# Reading a nanobody interface with Immunity protein 8

The target is Immunity protein 8 from Aggregatibacter: MKGKLKLIMDSNGEIDLENYSPKSDFFCMNILLGIGLNDDNKIDYFELRICSIKWIELNEEYPIILRNTLIVKKYNYKELLKTLENYICKCEGSSWEDISLKLSRYFSWEFENYLEI

The starting nanobody, numbered sequentially rather than by an antibody scheme: EVQLVESGGGLVQPGGSLRLSCAASGFTFSSYVMSWVRQAPGKGLEWIGRILPNGAENYNPSLKSLVTISRDNSKNTLYLQMNSLRAEDTATYYCARASNKGVPRRGDRIEDLAYWGQGTTVTVSS

Predicted structure:
């Protein structure tokens, strides 16, 4: 079984990622990834921060261990999508649990920080 | 006005199956994320899952193997299929609509729900 990207959007729902054109190379945004199995409507949400190199240089304190962050030189939706799809489809396993553990190496799984009350 | 009316609850034996329905009116059903939430006696609310306008389904991982959410936009109806029911699945089941159209916001899955039905009770008992 392989992971499949089924949904990609701005986590706040304010930016149309496909048509987004930032005015500069200073940006950082949270995106929501809906990921599941091929031929299945079920998804889990994962989060990823997309940050330009220049934004990281200006806004982070060093040294830093980055988590759940994709660093780019410039915003390019097609390259972003292709990069994510290529990684996600290489996340293989015998169960969704196996696949979701692999995805969680680079993406924040929606339930990892939410302990149910 | 927005109305959500659940039905299909009742008594079921352990290991059995049950399908709940939620009739929606007063809004453009096909444009909203719809959710199921349950509350067992003496317990807090437990989010079951949601279905997006495009048909994608997102579940509480502890329930994912036991339930399936579906929608029929032509009938303005949301469904919850439950299989292999256990005594611990005894609860009141609520249908709910998100406050915003489109894809759900990141964050709380229950706090994002603006409109709720009155609930339907499922009892799993021998």
């Amino acid at each position: 079984m392989k992971g499949k990207l089924k949904l990609i959007m701005d986590s706040n729902g304010e930016i149309d990622l496909e048509n987004y054109s930032p005015k500069s190379d200073f940006f950082c945004m949270n995106i929501l990834l809906g990921i599941g199995l091929n031929d299945d409507n079920k998804i889990d949400y994962f989060e990823l921060r997309i940050c330009s190199i220049k934004w990281i240089e200006l806004n982070e304190e060093y040294p830093i261990i980055l988590r759940n962050t994709l660093i780019v030189k410039k915003y390019n939706y097609k390259e972003l999508l292709k990069t994510l799809e290529n990684y996600i489809c290489k996340c293989e396993g015998s169960s969704w649990e196996d696949i979701s553990l692999k995805l969680s190496r680079y993406f924040s799984w929606e339930f990892e920080n939410y302990l149910e009350i | 006005e927005v109305q959500l009316v659940e039905s299909g609850g009742g008594l079921v034996q352990p290991g059995g199956s049950l399908r709940l329905s939620c009739a929606a009116s007063g809004f453009t059903f096909s444009s909203y994320v719809m959710s199921w939430v349950r509350q067992a006696p003496g317990k807090g609310l437990e989010w079951i899952g949601r279905i997006l306008p495009n048909g994608a389904e997102n579940y509480n991982p502890s329930l994912k193997s036991l339930v399936t959410i579906s929608r029929d936009n032509s009938k303005n109806t949301l469904y919850l299929q439950m299989n292999s029911l256990r005594a611990e699945d005894t609860a009141t089941y609520y249908c709910a609509r998100a406050s915003n159209k489109g894809v759900p916001r990141r964050g709380d899955r229950i706090e994002d729900l603006a409109y709720w039905g009155q609930g339907t009770t499922v009892t799993v008992s021998s």

All structures and outcomes here are computed predictions, and none has been tested by experiment.

## CDR2 beside target I43 and Y45

The first variant combines N58->W in the binder's CDR2 with R105->L in its CDR3, and it ranks far lower than the starting design. Binder N58 hydrogen-bonds to the backbone of target I43 and to target E110 while resting against target Y45, whereas R105 only grazes target S11 and N12. The variant has no reliable modelled pose. Tryptophan may be too bulky for the place asparagine fills, although the paired swaps leave the cause open.

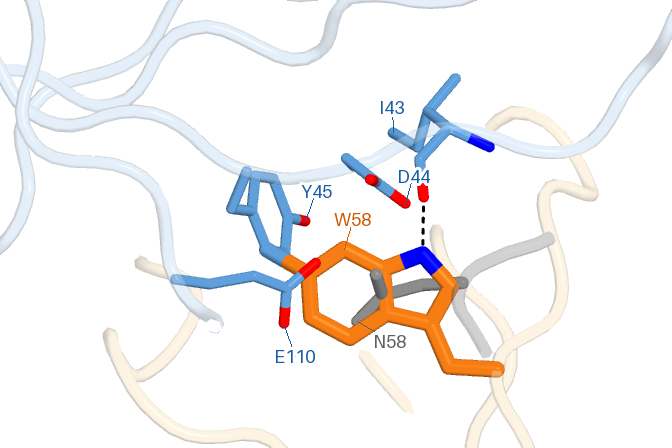
N58->W near target I43, D44, Y45 and E110, with the old side chain in gray, the new one in orange and target residues in blue. Only one of the repeated predictions is pictured each time, with dashes for its possible hydrogen bonds; the text goes by what most predictions agree on, which may be fewer bonds.

With L52->M in CDR2, predicted binding is weaker than for the parent, meaning the best design so far. The leucine makes only glancing contact with target L7, I43 and Y45, and the methionine variant cannot be placed with confidence. Such light contacts explain little, though the branched leucine may help support the shape of CDR2.

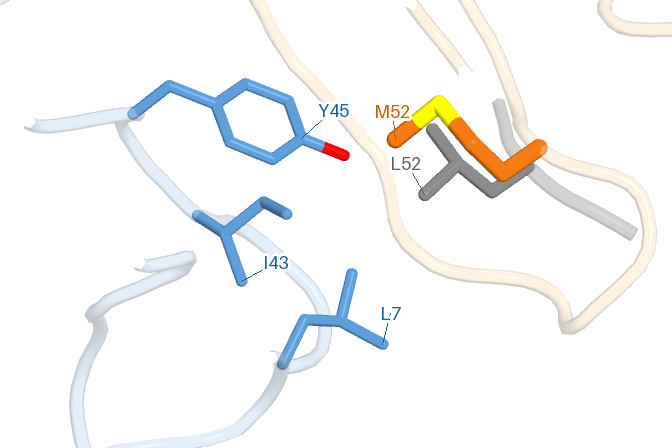
L52->M beside target L7, I43 and Y45.

## CDR3 between the target's strands and its E110 loop

The CDR3 swap R109->P is predicted to be deleterious. In the parent, the arginine forms a salt bridge with target E110 and leans on target F111. With proline, the pose becomes uncertain. Proline removes the charge and restricts the backbone, and either effect could matter here.

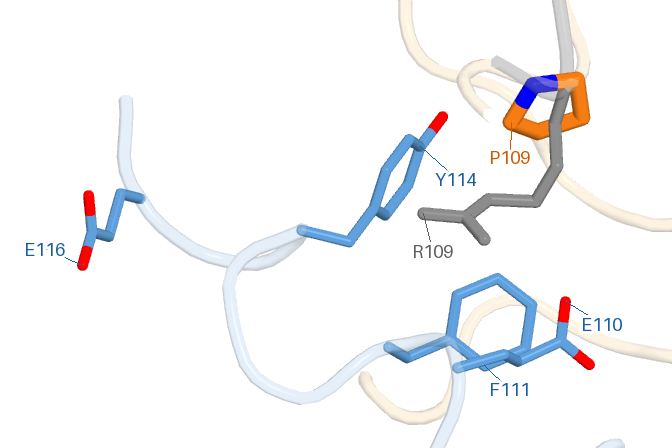
R109->P with target E110, F111, Y114 and E116.

A variant carrying R106->F, also in CDR3, ranks higher and becomes the parent. The arginine's salt bridge with target E47 gives way to a ring nestled among target strand residues L32, Y45, F46 and E47 and loop residues S108, W109 and E110. Elsewhere, binder R50 replaces R109 as the salt-bridge partner of target E110, and binder N60 meets target Y114. Covering this partly nonpolar surface is probably worth more than the lost charge pair.

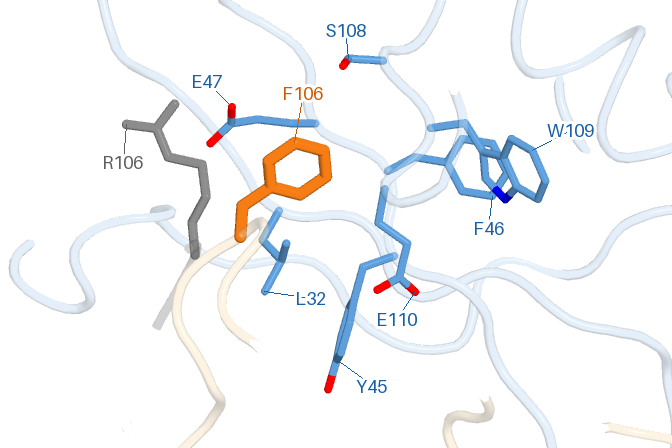
R106->F among target L32, Y45, F46, E47, S108, W109 and E110.

At the same position, F106->H ranks worse than the new parent. Histidine still reaches target L32, E47 and E110, but no longer Y45, F46, S108 or W109. Binder N60 also loses its hold on target Y114, while R109 regains its salt bridge with target E110. The smaller, more polar ring seems to fill the site less well.

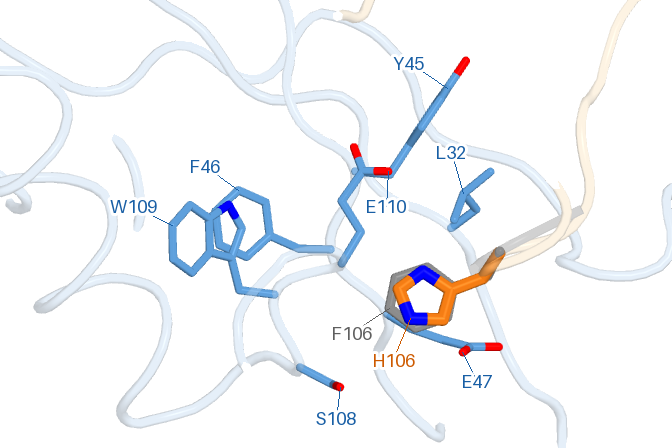
F106->H in the site lined by target L32, Y45, E47, W109 and E110.

Predicted binding is weaker with F106->Y as well. Tyrosine keeps the phenylalanine's contacts and adds hydrogen bonds to target S108 and to the backbone of S108 and W109, and binder R109 again pairs with target E110. The contacts alone do not explain the drop. One possibility is that stripping water from the hydroxyl costs more than its new bonds return.

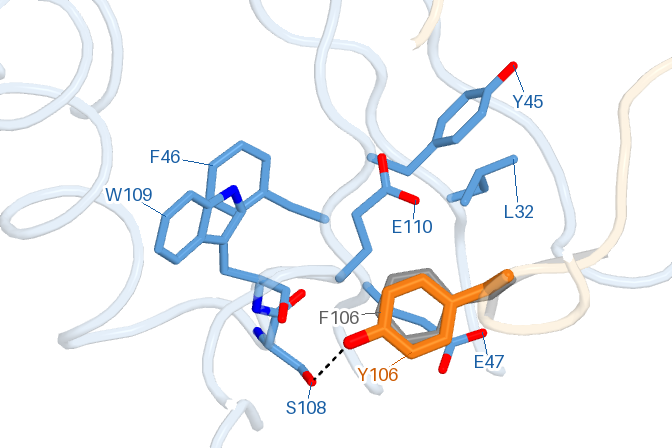
F106->Y with target L32, Y45, E47, S108 and W109.

## Position 109 against target E110, F111 and Y114

The swap R109->K ranks lower. In this parent, R109 hydrogen-bonds to the backbone of target E110 and lies against target F111 and Y114. Lysine forms a salt bridge with E110 and stays against F111, but gives up the backbone bond and Y114. Binder N60 also loses its hydrogen bond to target Y114, while P104 gains contact with target Y45. Positive charge alone apparently cannot replace arginine's broad, flat guanidinium group.

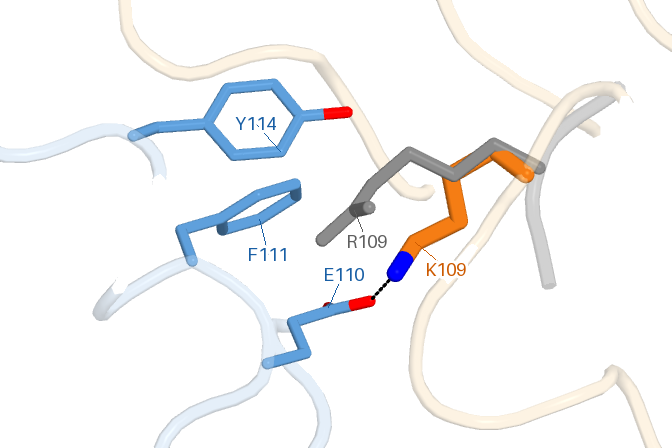
R109->K next to target E110, F111 and Y114.

With R109->V, predicted binding is much weaker. Valine only brushes target E110, keeping neither the backbone bond nor the contacts with target F111 and Y114. Other contacts rearrange too: binder V103 leaves target L7 and Y45 for G13. A short, branched side chain probably cannot span the gap and may disturb the rest of CDR3.

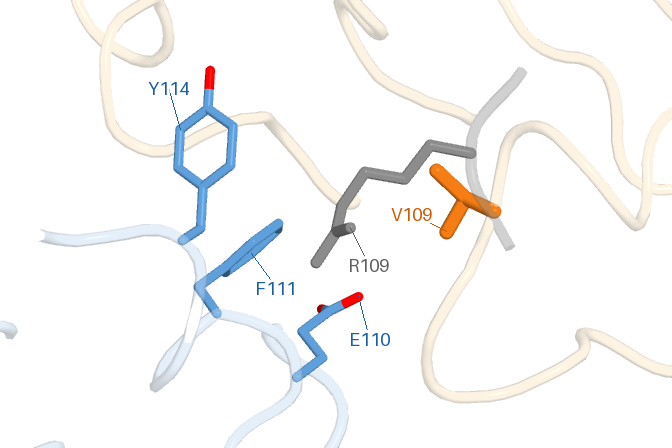
R109->V facing target E110, F111 and Y114.

Combining P104->D and R109->Q in CDR3 gives a variant that ranks far worse. The parent's P104 lightly touches target L32 and Y45, and R109 holds the target's E110 loop, but no dependable pose is available for comparison. Aspartate could loosen CDR3 or put a charge beside nonpolar groups, and glutamine is shorter than arginine and uncharged. Their effects cannot be separated.

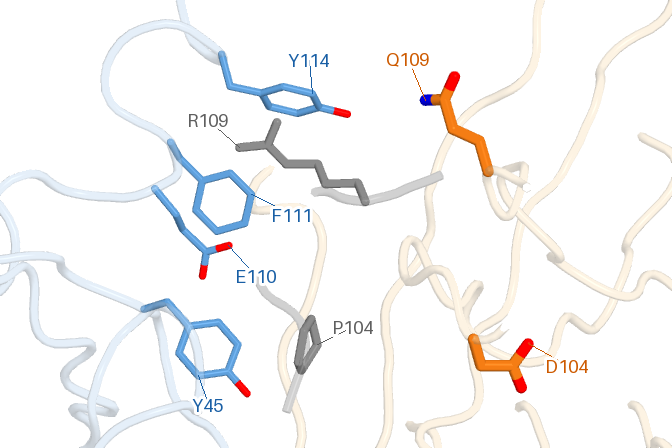
R109->Q and P104->D, laid onto the parent's pose, with target Y45, E110, F111 and Y114.

Together, G55->Y in CDR2 and R109->N are predicted to be deleterious. Binder position 55 only skims target N41, whether it holds glycine or tyrosine. Asparagine at 109 scarcely reaches target E110 and Y114, and binder R50 loses its salt bridge with E110. The contacts point toward the shortened side chain at 109, though losing glycine's flexibility could also contribute.

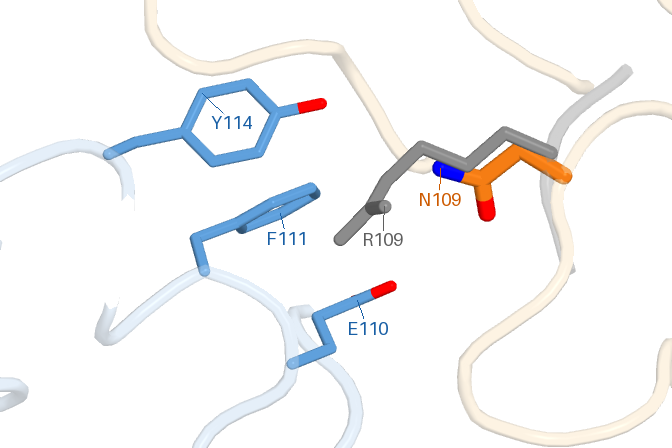
R109->N alongside target E110, F111 and Y114.

## Position 58 between target I43 and E110

The variant with N58->Y and R109->Y ranks far lower. Both of the parent's residues hydrogen-bond to target E110, and N58 also bonds to the backbone of target I43. The new complex is too uncertain for its contacts to be read. As with tryptophan, a large ring at 58 may fit poorly, but this pair does not isolate it.

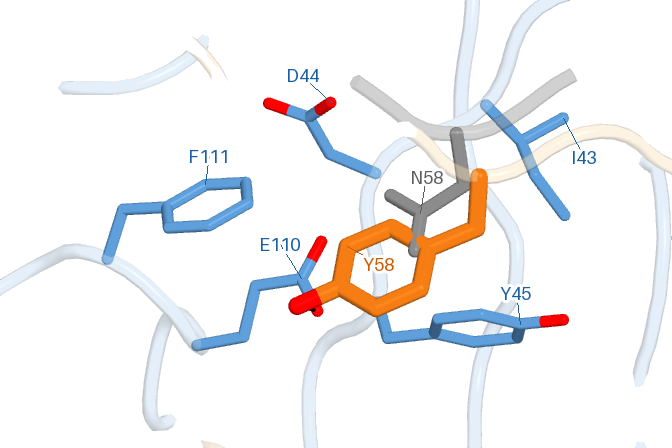
N58->Y near target I43, D44, Y45, E110 and F111.

On its own, N58->R makes predicted binding much weaker. Arginine might seem a natural partner for target E110, yet no trustworthy pose emerges. This single swap shows that changing position 58 is enough for a large loss. The compact amide of asparagine probably has the length and geometry to link target I43 and E110 while sitting against Y45.

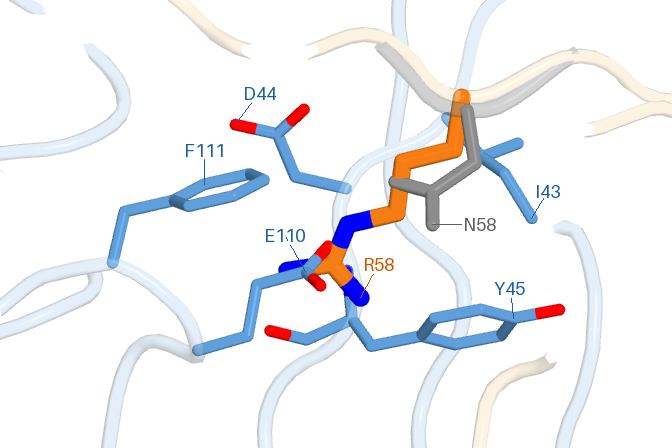
N58->R, laid onto the parent's pose, with target I43, D44, Y45, E110 and F111.

## CDR3 across target L32, Y45 and F111

Pairing P104->S with F106->R ranks worse. Neither new residue keeps a stable contact with the target, so both the proline's light touch and the phenylalanine's broad footprint disappear. Binder V103 leaves target L7, and R109 trades its backbone bond for the salt bridge that R50 had made with target E110. The result agrees with the earlier preference for phenylalanine over arginine, although serine may share the blame.

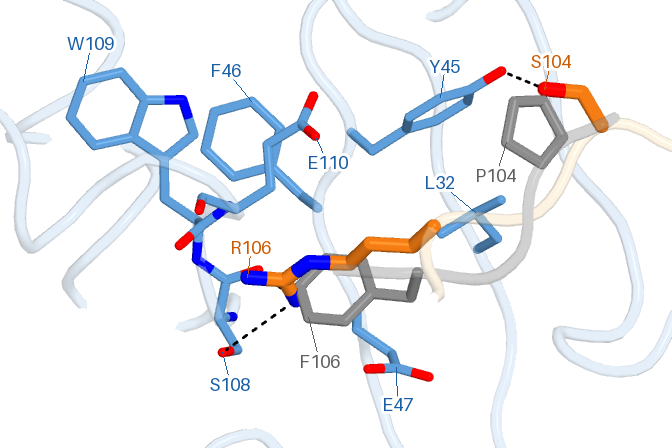
F106->R and P104->S with target L32, Y45, E47, W109 and E110.

The combination of F106->Y and R109->Y is predicted to be about neutral, and the parent stays. Here Y106 has no lasting target contact, while Y109 hydrogen-bonds to target E110 and rests on F111. Binder V103 loses target L7 and Y45, and binder K64 no longer lies against target K42. Since F106->Y alone ranks lower, tyrosine at 109 appears to compensate in this setting, though the contacts do not show how it offsets so much.

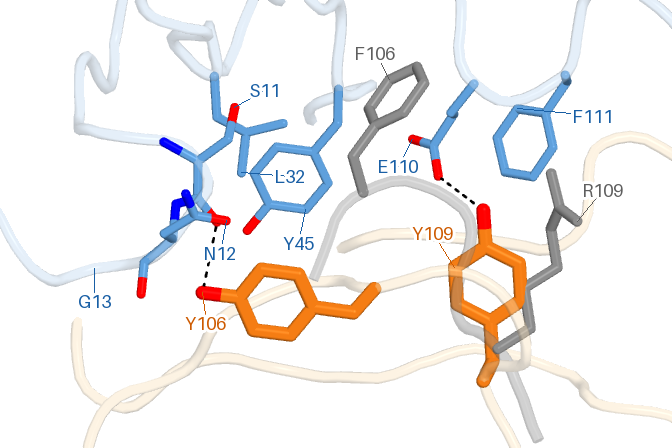
F106->Y and R109->Y with target S11, N12, G13, L32, Y45, E110 and F111.

## CDR2 along the target's N41 to I43 loop

With A56->L in CDR2 and R105->K in CDR3, predicted binding is much stronger, and both swaps pass into the new parent. Alanine touches only target I43, whereas leucine extends to target K6 and N41 as well. The old parent's R105 hydrogen-bonds to target N12, but lysine finds no consistent partner. Leucine's larger nonpolar surface is a plausible source of the gain, although neither swap is tested alone.

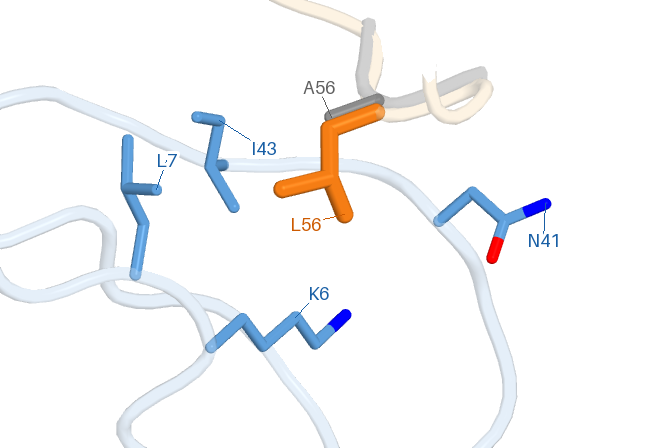
A56->L beside target K6, L7, N41 and I43.

A variant joining N58->R to the CDR3 swap V103->L ranks far worse than this parent. Arginine forms a salt bridge with target E110 and touches I43 and Y45, but lacks asparagine's bond to the I43 backbone. Valine sits against target L7, M9, L32 and Y45, whereas leucine only grazes M9 and G13. The binder shifts, taking its W47 off target F111 and its F106 off target L32 and Y45. Given its earlier result, N58->R may account for the loss, so the effect of leucine remains unclear.

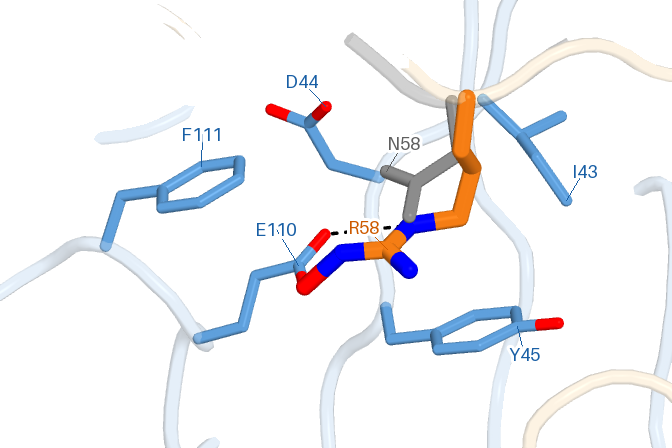
N58->R among target I43, D44, Y45, E110 and F111.

The adjacent CDR2 swaps N58->G and Y59->W are predicted to be strongly deleterious. Glycine loses asparagine's hydrogen bonds and its contact with target Y45, keeping only a faint touch on I43. Tryptophan lies against target K42, as tyrosine does. In CDR3, P104 takes over target M9 and L32 from V103. The missing side chain at 58 is the likelier cause, though tryptophan cannot be cleared.

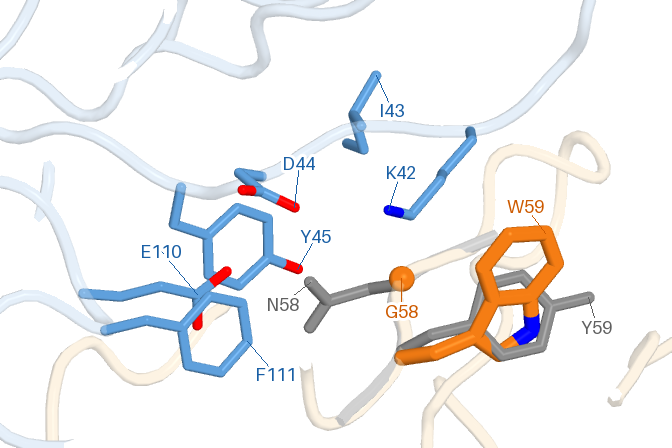
N58->G and Y59->W with target K42, I43, D44, Y45, E110 and F111.

## The whole interface

The best design carries A56->L, R105->K and R106->F, ranks far higher than the start and has a confidently predicted interface: EVQLVESGGGLVQPGGSLRLSCAASGFTFSSYVMSWVRQAPGKGLEWIGRILPNGLENYNPSLKSLVTISRDNSKNTLYLQMNSLRAEDTATYYCARASNKGVPKFGDRIEDLAYWGQGTTVTVSS

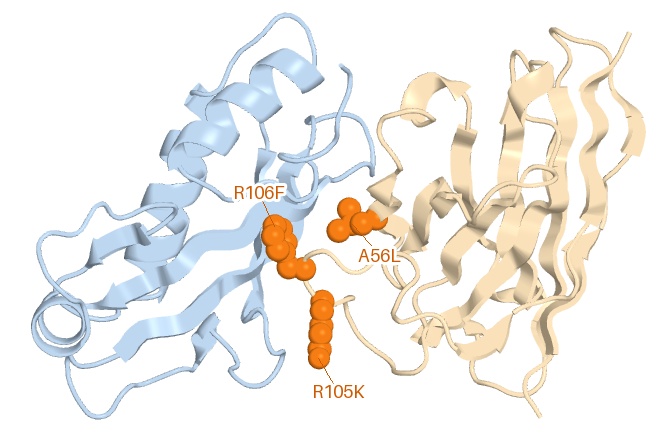
The final complex, with the target in pale blue, the binder in pale orange and the side chains that differ from the start as orange spheres.

In CDR2, the predictions favor keeping asparagine at 58, where it links the backbone of target I43 to target E110. Every variant that replaces it, whether with an aromatic residue, arginine or glycine, ranks far lower, although only arginine is tested alone. Next to it, binder E57 pairs backbone to backbone with target N41 and I43. Leucine is preferred to methionine at 52, and leucine at 56 is favored in combination with lysine at 105.

In CDR3, the predictions favor phenylalanine at 106, a nonpolar ring set between the target's strands and its S108 to E110 loop. Histidine, tyrosine and arginine each rank below it. Binder V103 covers the hydrophobic patch of target L7, M9, L32 and Y45. Position 109 seems to need a side chain that can hydrogen-bond to target E110 while lying against F111. Arginine outranks every single swap tried there, and tyrosine is tolerated alongside Y106. Binder framework residues W47, N60 and P61 complete the contact around target F111 and Y114.

The predictions argue against short side chains or proline at 109, and against giving up a close fit at 58 or 106 for the sake of a salt bridge.